Residue substitutions in a minibinder against a DUF1569 domain-containing protein

The target was a DUF1569 domain-containing protein from Micrococcales.

Target sequence: MSSPFTSSTDIPDAPSSLAALVTFVDTLESRVRQQGSGAVLLSPRGTYSFSETAQHAAQSIGYSMTGYPHLAPVSLRVTVGRAVKHLFLRRGAMRHNLSAPVSGAPELDPAMPDLAAVAVLRTAVNALVAFTGDLQPHPTYGRCTKAQVVNLQTQHLREHLPGADAPAAPQPATPAR

Starting binder sequence: MEEDEYELFRYLYEALKQLGLPEKFTIEDFKEILRIIGEDGDLEYEFERFGFIDIEAFKKYFK

Predicted structure:
């Protein structure tokens, strides 16, 4: 008998689904290629460069598949952490410390070029899209379904890079020189 | 704000700090968190099991 949790109804149809995460990275890469990373707003609440932000997000996504180095105590993850997870999922937007590294992760490379960092992020996102194994507990939120991981990682990207996945506004025509 | 409600919010604030979450959770955020706890029996059970809050006392303020 097949598991009821493997049906198509277990994955949200909303913009915070797999499509939203892939679109985020597509839009981000296109914007950086066309206009440079200076065209992407970094949250004023964080201290990471654009390159470091992309690397940091890639670490978080990757660890959801391979396991985070450090976890908060299980008693906190299944209580307060789970409650906060549901708050963020209900709101569609998270709020956390944007300067905090992933605990136990390797240091970010401040010299990594912006497009190389975007490629690292895209590799992690592509791996998550294709991933069919058992996802690993989040340090704060504990166990998450794939739909929840995708949603929360998209929220994480949007908090660090506000508006990065918004459609570009039409620009006034500029005469050719 | 009642003294018992304030004590519950203070307890949750200290737990959030332990989790590395931002200290700028508002009183309205905490009220929403507690509403979420009251709506989910498994979550309510875990909070009572670990002794983090007295859920029955708290529900009086948000029912």
């Amino acid at each position: 008998m097949s598991s009821p949790f493997t049906s198509s109804t277990d994955i949200p149809d909303a913009p915070s689904s797999l499509a939203a995460l892939v679109t985020f990275v597509d839009t981000l890469e296109s914007r950086v290629r066309q206009q440079g990373s200076g065209a992407v707003l970094l949250s004023p609440r964080g201290t990471y460069s654009f390159s470091e932000t992309a690397q940091h997000a890639a670490q978080s996504i990757g660890y959801s598949m391979t396991g985070y180095p450090h976890l908060a105590p299980v008693s906190l993850r299944v209580t307060v952490g789970r409650a906060v997870k549901h708050l963020f999922l209900r709101r569609g937007a998270m709020r956390h410390n944007l300067s905090a590294p992933v605990s136990g992760a390797p240091e970010l490379d401040p010299a990594m070029p912006d497009l190389a960092a975007v490629a690292v992020l895209r590799t992690a996102v592509n791996a998550l899209v294709a991933f069919t194994g058992d996802l690993q507990p989040h340090p704060t939120y504990g166990r998450c379904t794939k739909a929840q991981v995708v949603n929360l990682q998209t929220q994480h990207l949007r908090e660090h890079l506000p508006g990065a996945d918004a459609p570009a506004a039409p620009q006034p025509a500029t005469p050719a020189r | 704000m009642e003294e018992d409600e304030y004590e519950l919010f203070r307890y949750l604030y200290e737990a959030l700090k332990q989790l590395g979450l931002p200290e700028k959770f508002t009183i309205e955020d905490f009220k929403e968190i507690l509403r979420i706890i009251g709506e989910d029996g498994d979550l309510e059970y875990e909070f009572e099991r670990f002794g983090f809050i007295d859920i029955e006392a708290f529900k009086k303020y948000f029912k």

All structures and binding effects described here are model predictions, and experiments might show something different.

Round 1. K24Y made the binder more likely to bind, by the model, and became the baseline. Position 24 lay in the loop after the binder's first helix, where lysine and tyrosine alike only grazed target Arg95, so the contacts did not explain the gain. Removing a positive charge beside an arginine may have helped.

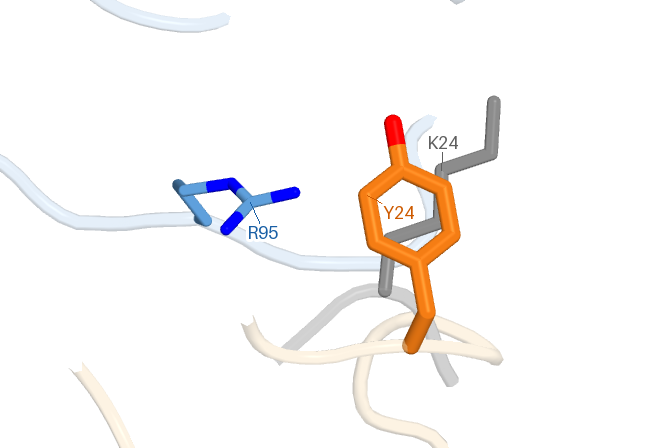
K24Y beside target Arg95, with the old side chain in gray, the new one in orange and target residues in blue, as in all the close-ups. Throughout, dashed lines are the polar contacts of just the one model drawn; the text goes by what most predictions agree on, which may be fewer bonds.

Round 2. The predicted effect of L19H, in the first helix, was negative. Leu19 had rested against target Leu76, Val80 and Thr140. Histidine kept those neighbors and added a hydrogen bond to the Leu76 backbone, but binder Ala15 lost target Val80. The new bond probably did not repay the cost of placing a polar ring in a largely hydrophobic patch.

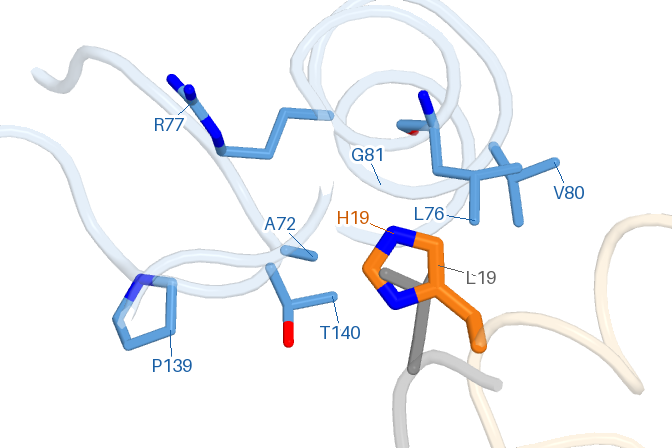
L19H among target residues including Leu76, Val80 and Thr140.

Round 3. I33A, in the second helix, left the binder less likely to bind, by the model. Ile33 had leaned on target Leu87, whereas alanine only brushed target Ala83. Binder Ile37 picked up Ala83 and binder Phe25 reached target Phe88, but these apparently did not make up for the hydrophobic bulk removed.

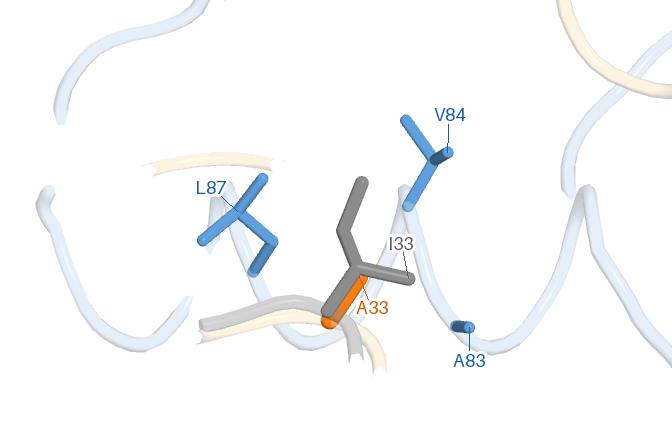
I33A facing target Ala83, Val84 and Leu87.

Round 4. Y24M had essentially no predicted effect, and Tyr24 stayed. Methionine lay against target Arg95 and His96, a closer association than the tyrosine had managed. Since the two performed alike, being uncharged may have mattered more at this loop position than being aromatic or fitting closely.

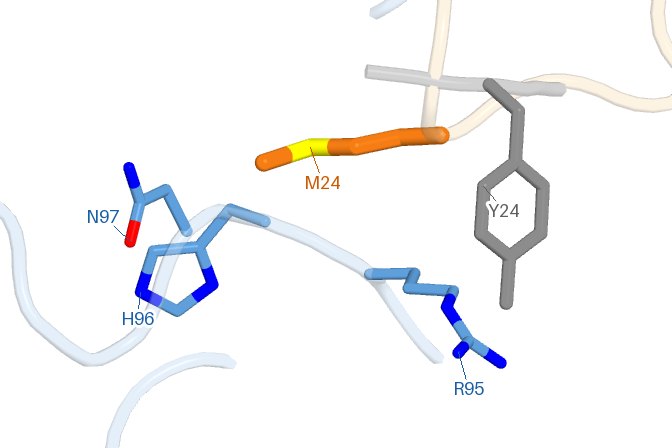
Y24M next to target Arg95, His96 and Asn97.

Round 5. With F47W, in the third helix, the predicted effect was negative. Phe47 had covered target Thr79, Val80 and Ala83, which lie together on one face of a helix. Tryptophan held Thr79 and Val80 but gave up Ala83, suggesting that the larger ring could not settle as well onto this surface.

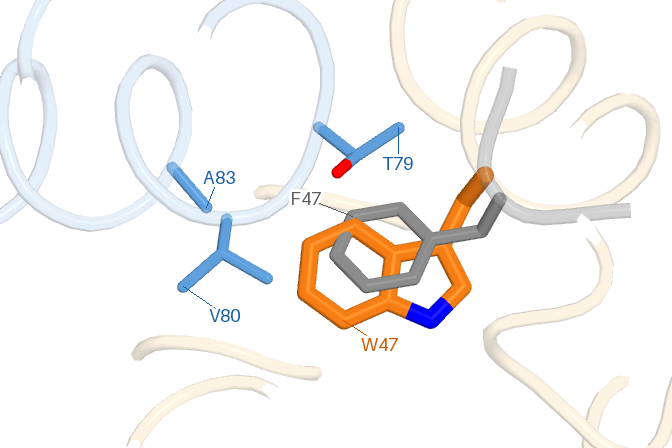
F47W against target Thr79, Val80 and Ala83.

Round 6. By the model, L19R/L43M/E46D was less likely to bind than the baseline. Arg19 kept only a glancing contact with target Leu76, and nearby binder Ala15 and Gln18 lost target Val80 and Leu76, respectively. In the third helix, Met43 retained target Arg82 and Ala83 but not Thr79, while Asp46 stayed on target Val78 and added a salt bridge to Arg82. Lost hydrophobic packing plausibly outweighed the new ion pair, though the substitutions could not be judged separately.

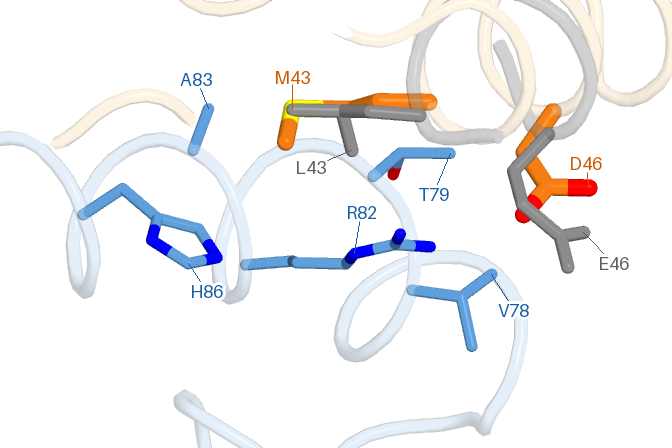
The L43M/E46D pair with target Val78, Thr79, Arg82, Ala83 and His86.

Round 7. F25Y left the binder about as likely to bind, by the model, and was not kept. In the baseline, loop residue Phe25 sat against target Leu87. Tyrosine made only light contact with target Val84, Leu87, Phe88 and Arg95. The site seemed to tolerate a hydroxyl on the ring without gaining anything from it.

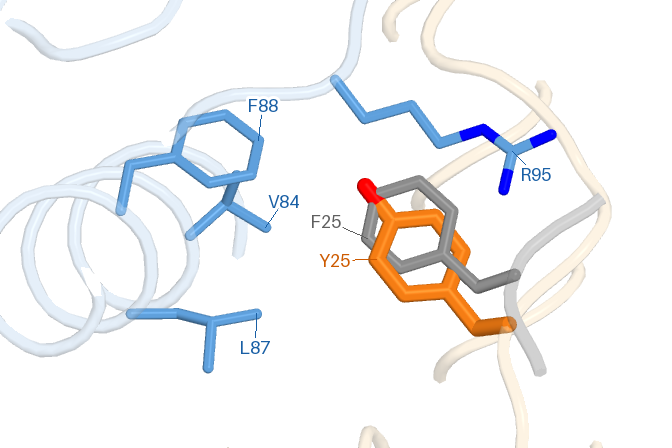
F25Y near target Val84, Leu87, Phe88 and Arg95.

Round 8. L12I/L43M/F47R had a strongly negative predicted effect. Position 12, in the first helix, skimmed target Val80 both before and after. The larger change was in the third helix, where neither Met43 nor Arg47 held a stable contact with the target, leaving behind the surface from Thr79 to Ala83 that leucine and phenylalanine had covered. Arginine seemed poorly suited to that mostly nonpolar patch beside target Arg82, but its share of the loss was not isolated.

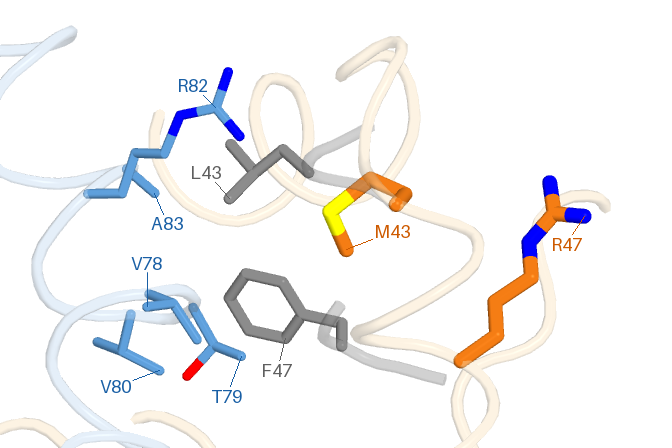
The L43M/F47R pair opposite target Val78, Thr79, Val80, Arg82 and Ala83.

Round 9. The model rated F47I less likely to bind. Isoleucine reached target Thr79 but not Val80 or Ala83, and binder Phe52 lost Thr79. Binder Ile36 and Ile37 made new contacts with Ala83, yet the design still fell short. Hydrophobicity alone was evidently not enough at position 47, where the reach and flat face of the phenyl ring probably mattered.

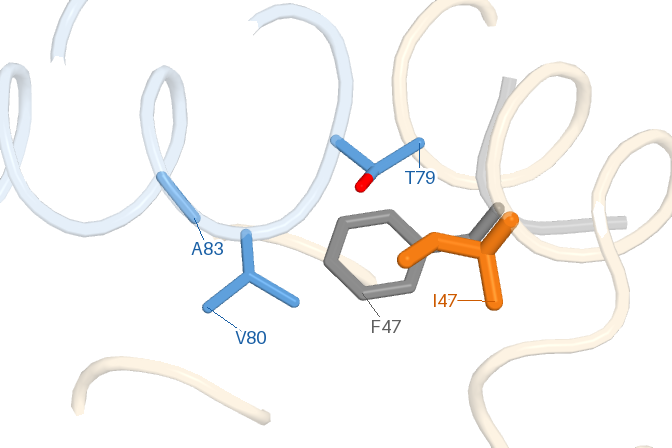
F47I with target Thr79, Val80 and Ala83.

Round 10. For D29E, in the second helix, the predicted effect was negative. Asp29 had formed a salt bridge with target Arg91. Glutamate kept it, lay along that arginine and also paired with target Arg95, while the backbone of binder Tyr24 gained a hydrogen bond to Arg95. These contacts did not account for the decline, although exposed salt bridges often contribute little and a longer side chain costs more to immobilize.

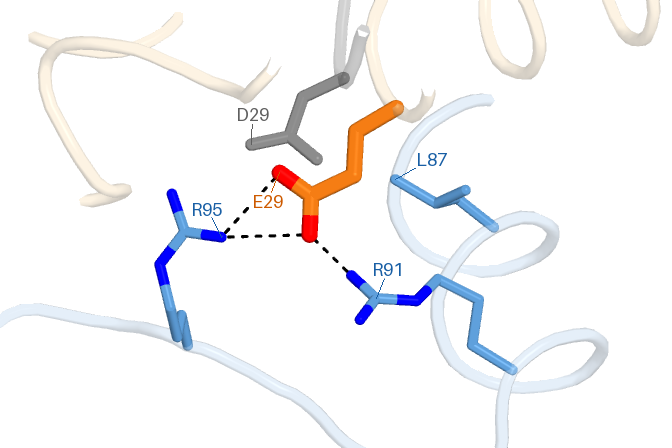
D29E with target Leu87, Arg91 and Arg95.

Round 11. Q18N was neutral in the predictions, so Gln18 remained. Both amides rested on target Leu76 from the binder's first helix. Shortening the side chain by a methylene preserved that contact, which suggested that its exact length mattered little.

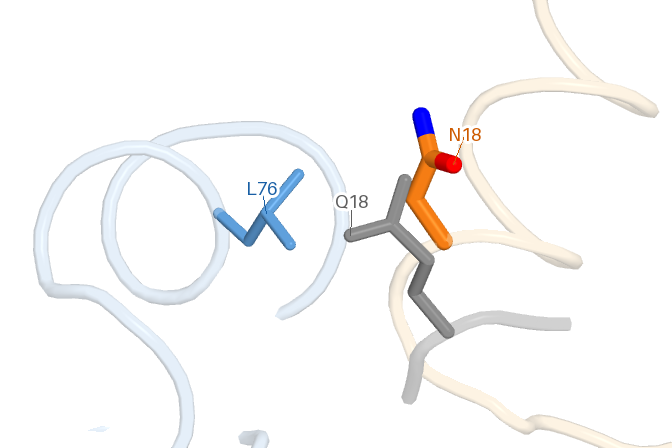
Q18N beside target Leu76.

Round 12. F25V made the binder far less likely to bind, by the model. Phe25 had been in contact with target Leu87, but the variant could not be placed on the target with confidence, so its contacts could not be read. Given that tyrosine had been tolerated, a large ring here may have been needed to cover the target or to support the binder's own loop.

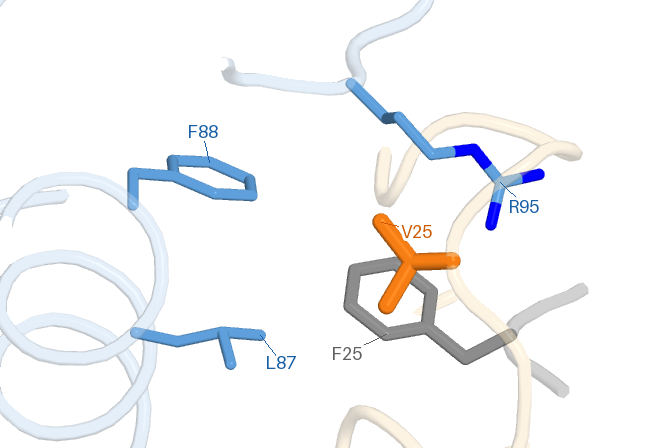
F25V near target Leu87, Phe88 and Arg95, with the variant superimposed on the earlier design's pose.

Round 13. I33L had a positive predicted effect and joined Tyr24 in the baseline. Where isoleucine had engaged only target Leu87, leucine spread across Ala83, Val84 and Leu87. Branching one carbon farther from the backbone presumably let it fill this hydrophobic site better, and leucine also suits a helix well. That reading agreed with the loss seen for alanine in round 3.

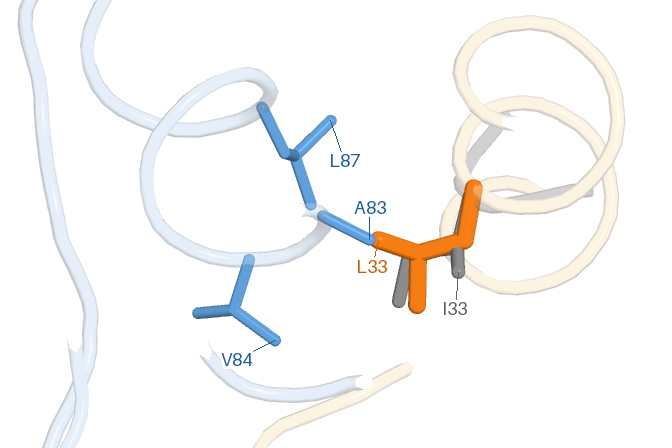
I33L against target Ala83, Val84 and Leu87.

Round 14. A15L/E32R/F50Y was much less likely to bind, by the model. No reliable binding arrangement emerged, leaving only the old contacts to reason from. Ala15 had sat against target Val80, where leucine might have been too bulky. Glu32 had touched target Leu87 and formed a salt bridge with Arg90, so arginine there may have turned attraction into repulsion. Phe50, in the third helix, had lain on target Ser75 and Val78. The loss could not be assigned to any one substitution.

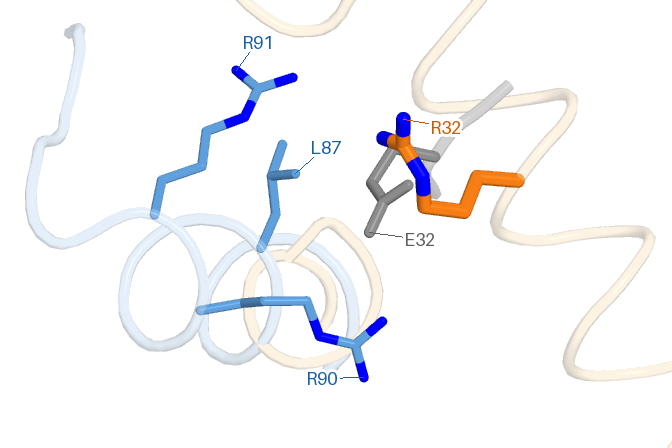
E32R near target Leu87, Arg90 and Arg91, with the variant superimposed on the earlier design's pose.

Round 15. The predicted effect of L19Q/L21F/F47Y was strongly negative. Gln19 kept target Leu76 and Val80 but lost Thr140, and binder Ala15 and Gln18 lost their hold on the same patch. In the loop, Phe21 reached target Val80 and Val84, whereas leucine had only grazed Thr140. Tyr47 stayed on target Thr79 and hydrogen-bonded to the Val80 backbone, but no longer packed against Val80 or Ala83. Adding polar groups at two hydrophobic positions was a plausible cause, though this combination could not establish it.

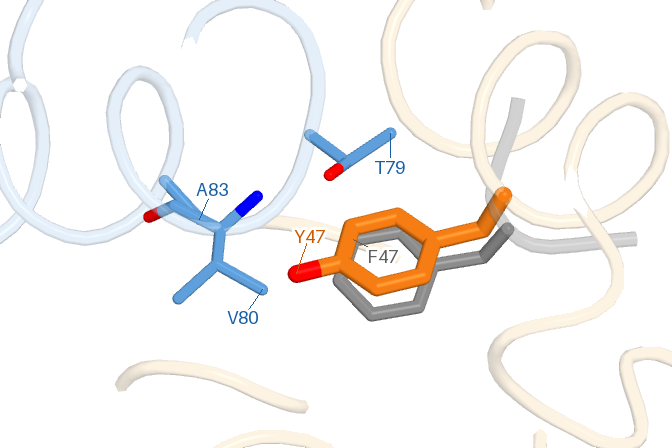
F47Y with target Thr79, Val80 and Ala83, with the old binder superimposed on the new pose.

Round 16. L21H/T26S/F50Y was more likely to bind, by the model, and all three substitutions entered the baseline. His21 exchanged the leucine's faint contact with target Thr140 for packing and a hydrogen bond with target Asn97, a polar loop residue well suited to an imidazole. Neither threonine nor serine at loop position 26 engaged the target consistently, and Tyr50 lay on target Ser75 and Val78 as phenylalanine had. The Asn97 interaction was the most visible change, but His21 was not tested alone. The result also suggested that F50Y had not by itself caused the loss in round 14.

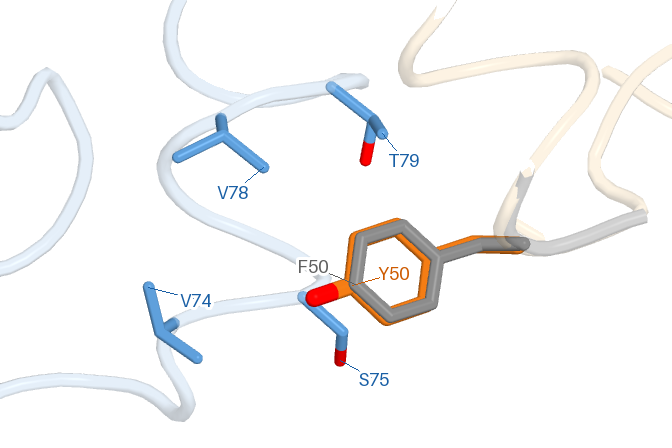
F50Y with target Val74, Ser75, Val78 and Thr79, with the old binder superimposed on the new pose.

Round 17. Q18I/E28R/D40F left the binder far less likely to bind, by the model. Ile18 loosened the contact with target Leu76, Arg28 in the second helix lost the glutamate's slight contact with target Arg91, and loop residue Phe40 settled against target His86. Binder Tyr11 gained target Thr79 and Val80, and binder Asp42 paired with target Arg82, but binder Phe47 and Phe52 lost target Ala83 and Leu76, respectively. Both the shifted packing and the removal of two acids near an arginine-rich surface could have contributed.

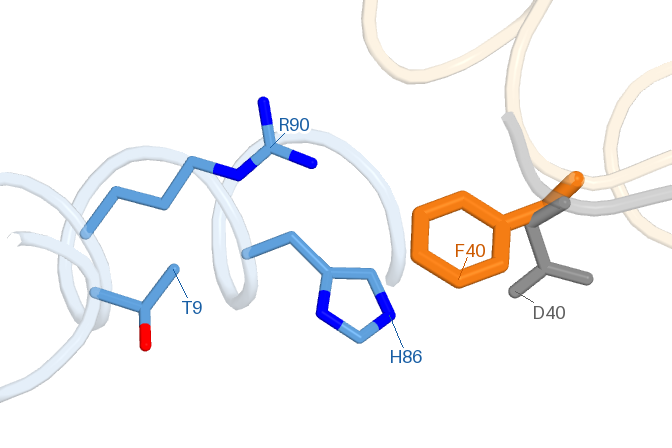
D40F near target Thr9, His86 and Arg90.

Round 18. F47A produced a large negative predicted effect. Alanine scarcely reached target Thr79 and left Val80 and Ala83 altogether. Binder Ile37 picked up Ala83, while binder His21 lost its packing against target Asn97. The drop exceeded those for tryptophan or isoleucine, consistent with the phenyl ring serving as an anchor whose size and shape both mattered.

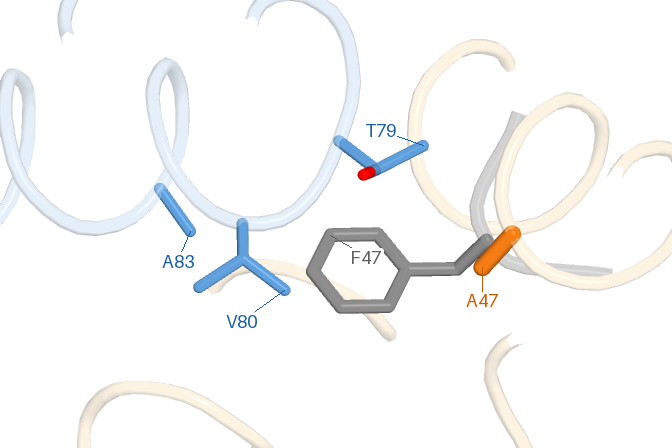
F47A opposite target Thr79, Val80 and Ala83.

Round 19. By the model, K31L made binding much less likely. Neither lysine nor leucine at this position in the second helix had a lasting contact with the target, and the only contact lost was the packing of binder His21 against target Asn97. This did little to explain so large a drop. An indirect effect on the binder's fold or surface charge was possible.

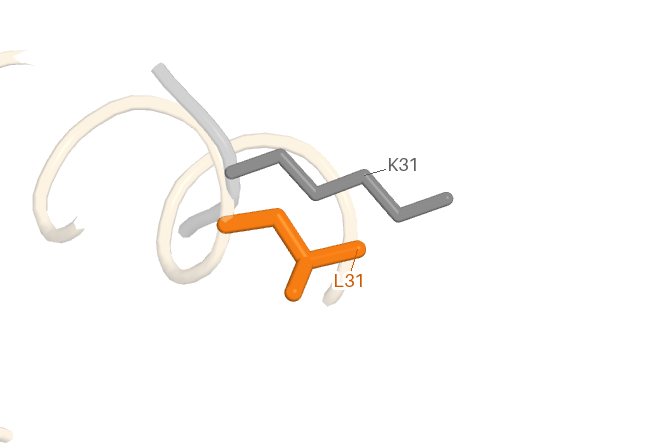
K31L, with no target residue close enough to be drawn.

The best design was the baseline from round 16, carrying L21H/Y24/S26/L33/Y50 differences from the start, introduced as K24Y, I33L and L21H/T26S/F50Y. By the model it was far more likely to bind than the starting binder, and its interface was predicted with confidence.

Final binder sequence: MEEDEYELFRYLYEALKQLGHPEYFSIEDFKELLRIIGEDGDLEYEFERYGFIDIEAFKKYFK

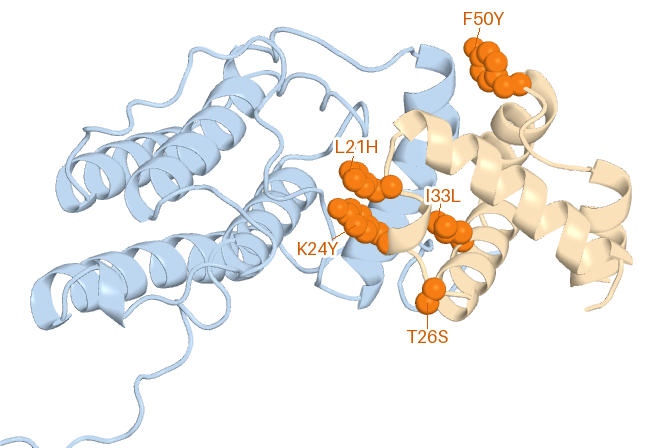
The final complex, with the target in pale blue, the binder in pale orange and the side chains that differ from the start as orange spheres.

Overall, the predictions favored close-fitting hydrophobic side chains along the target's helical surface from Leu76 to Phe88. Binder position 47 did best with phenylalanine across target Thr79, Val80 and Ala83, and every replacement lost Ala83. Binder position 33 preferred leucine against target Ala83, Val84 and Leu87, position 19 preferred leucine to polar residues against target Leu76 and Val80, and position 25 called for an aromatic ring near target Leu87. Binder Ile36, Leu43, Tyr50 and Phe52 completed this face, although none was tested alone.

Around that core, the predictions favored an uncharged residue at binder position 24, beside target Arg95. The best design also paired binder His21 with target Asn97, and set binder Asp29, Glu32 and Glu39 against target Arg91 and Arg90. The changes to avoid were shrinking the hydrophobic anchors, enlarging Phe47, putting polar groups at positions 19 or 47 and, less certainly, placing arginines opposite the target's own. Extra hydrogen bonds or salt bridges did not reliably improve predicted binding, and even binder Lys31, away from the interface, was better left in place.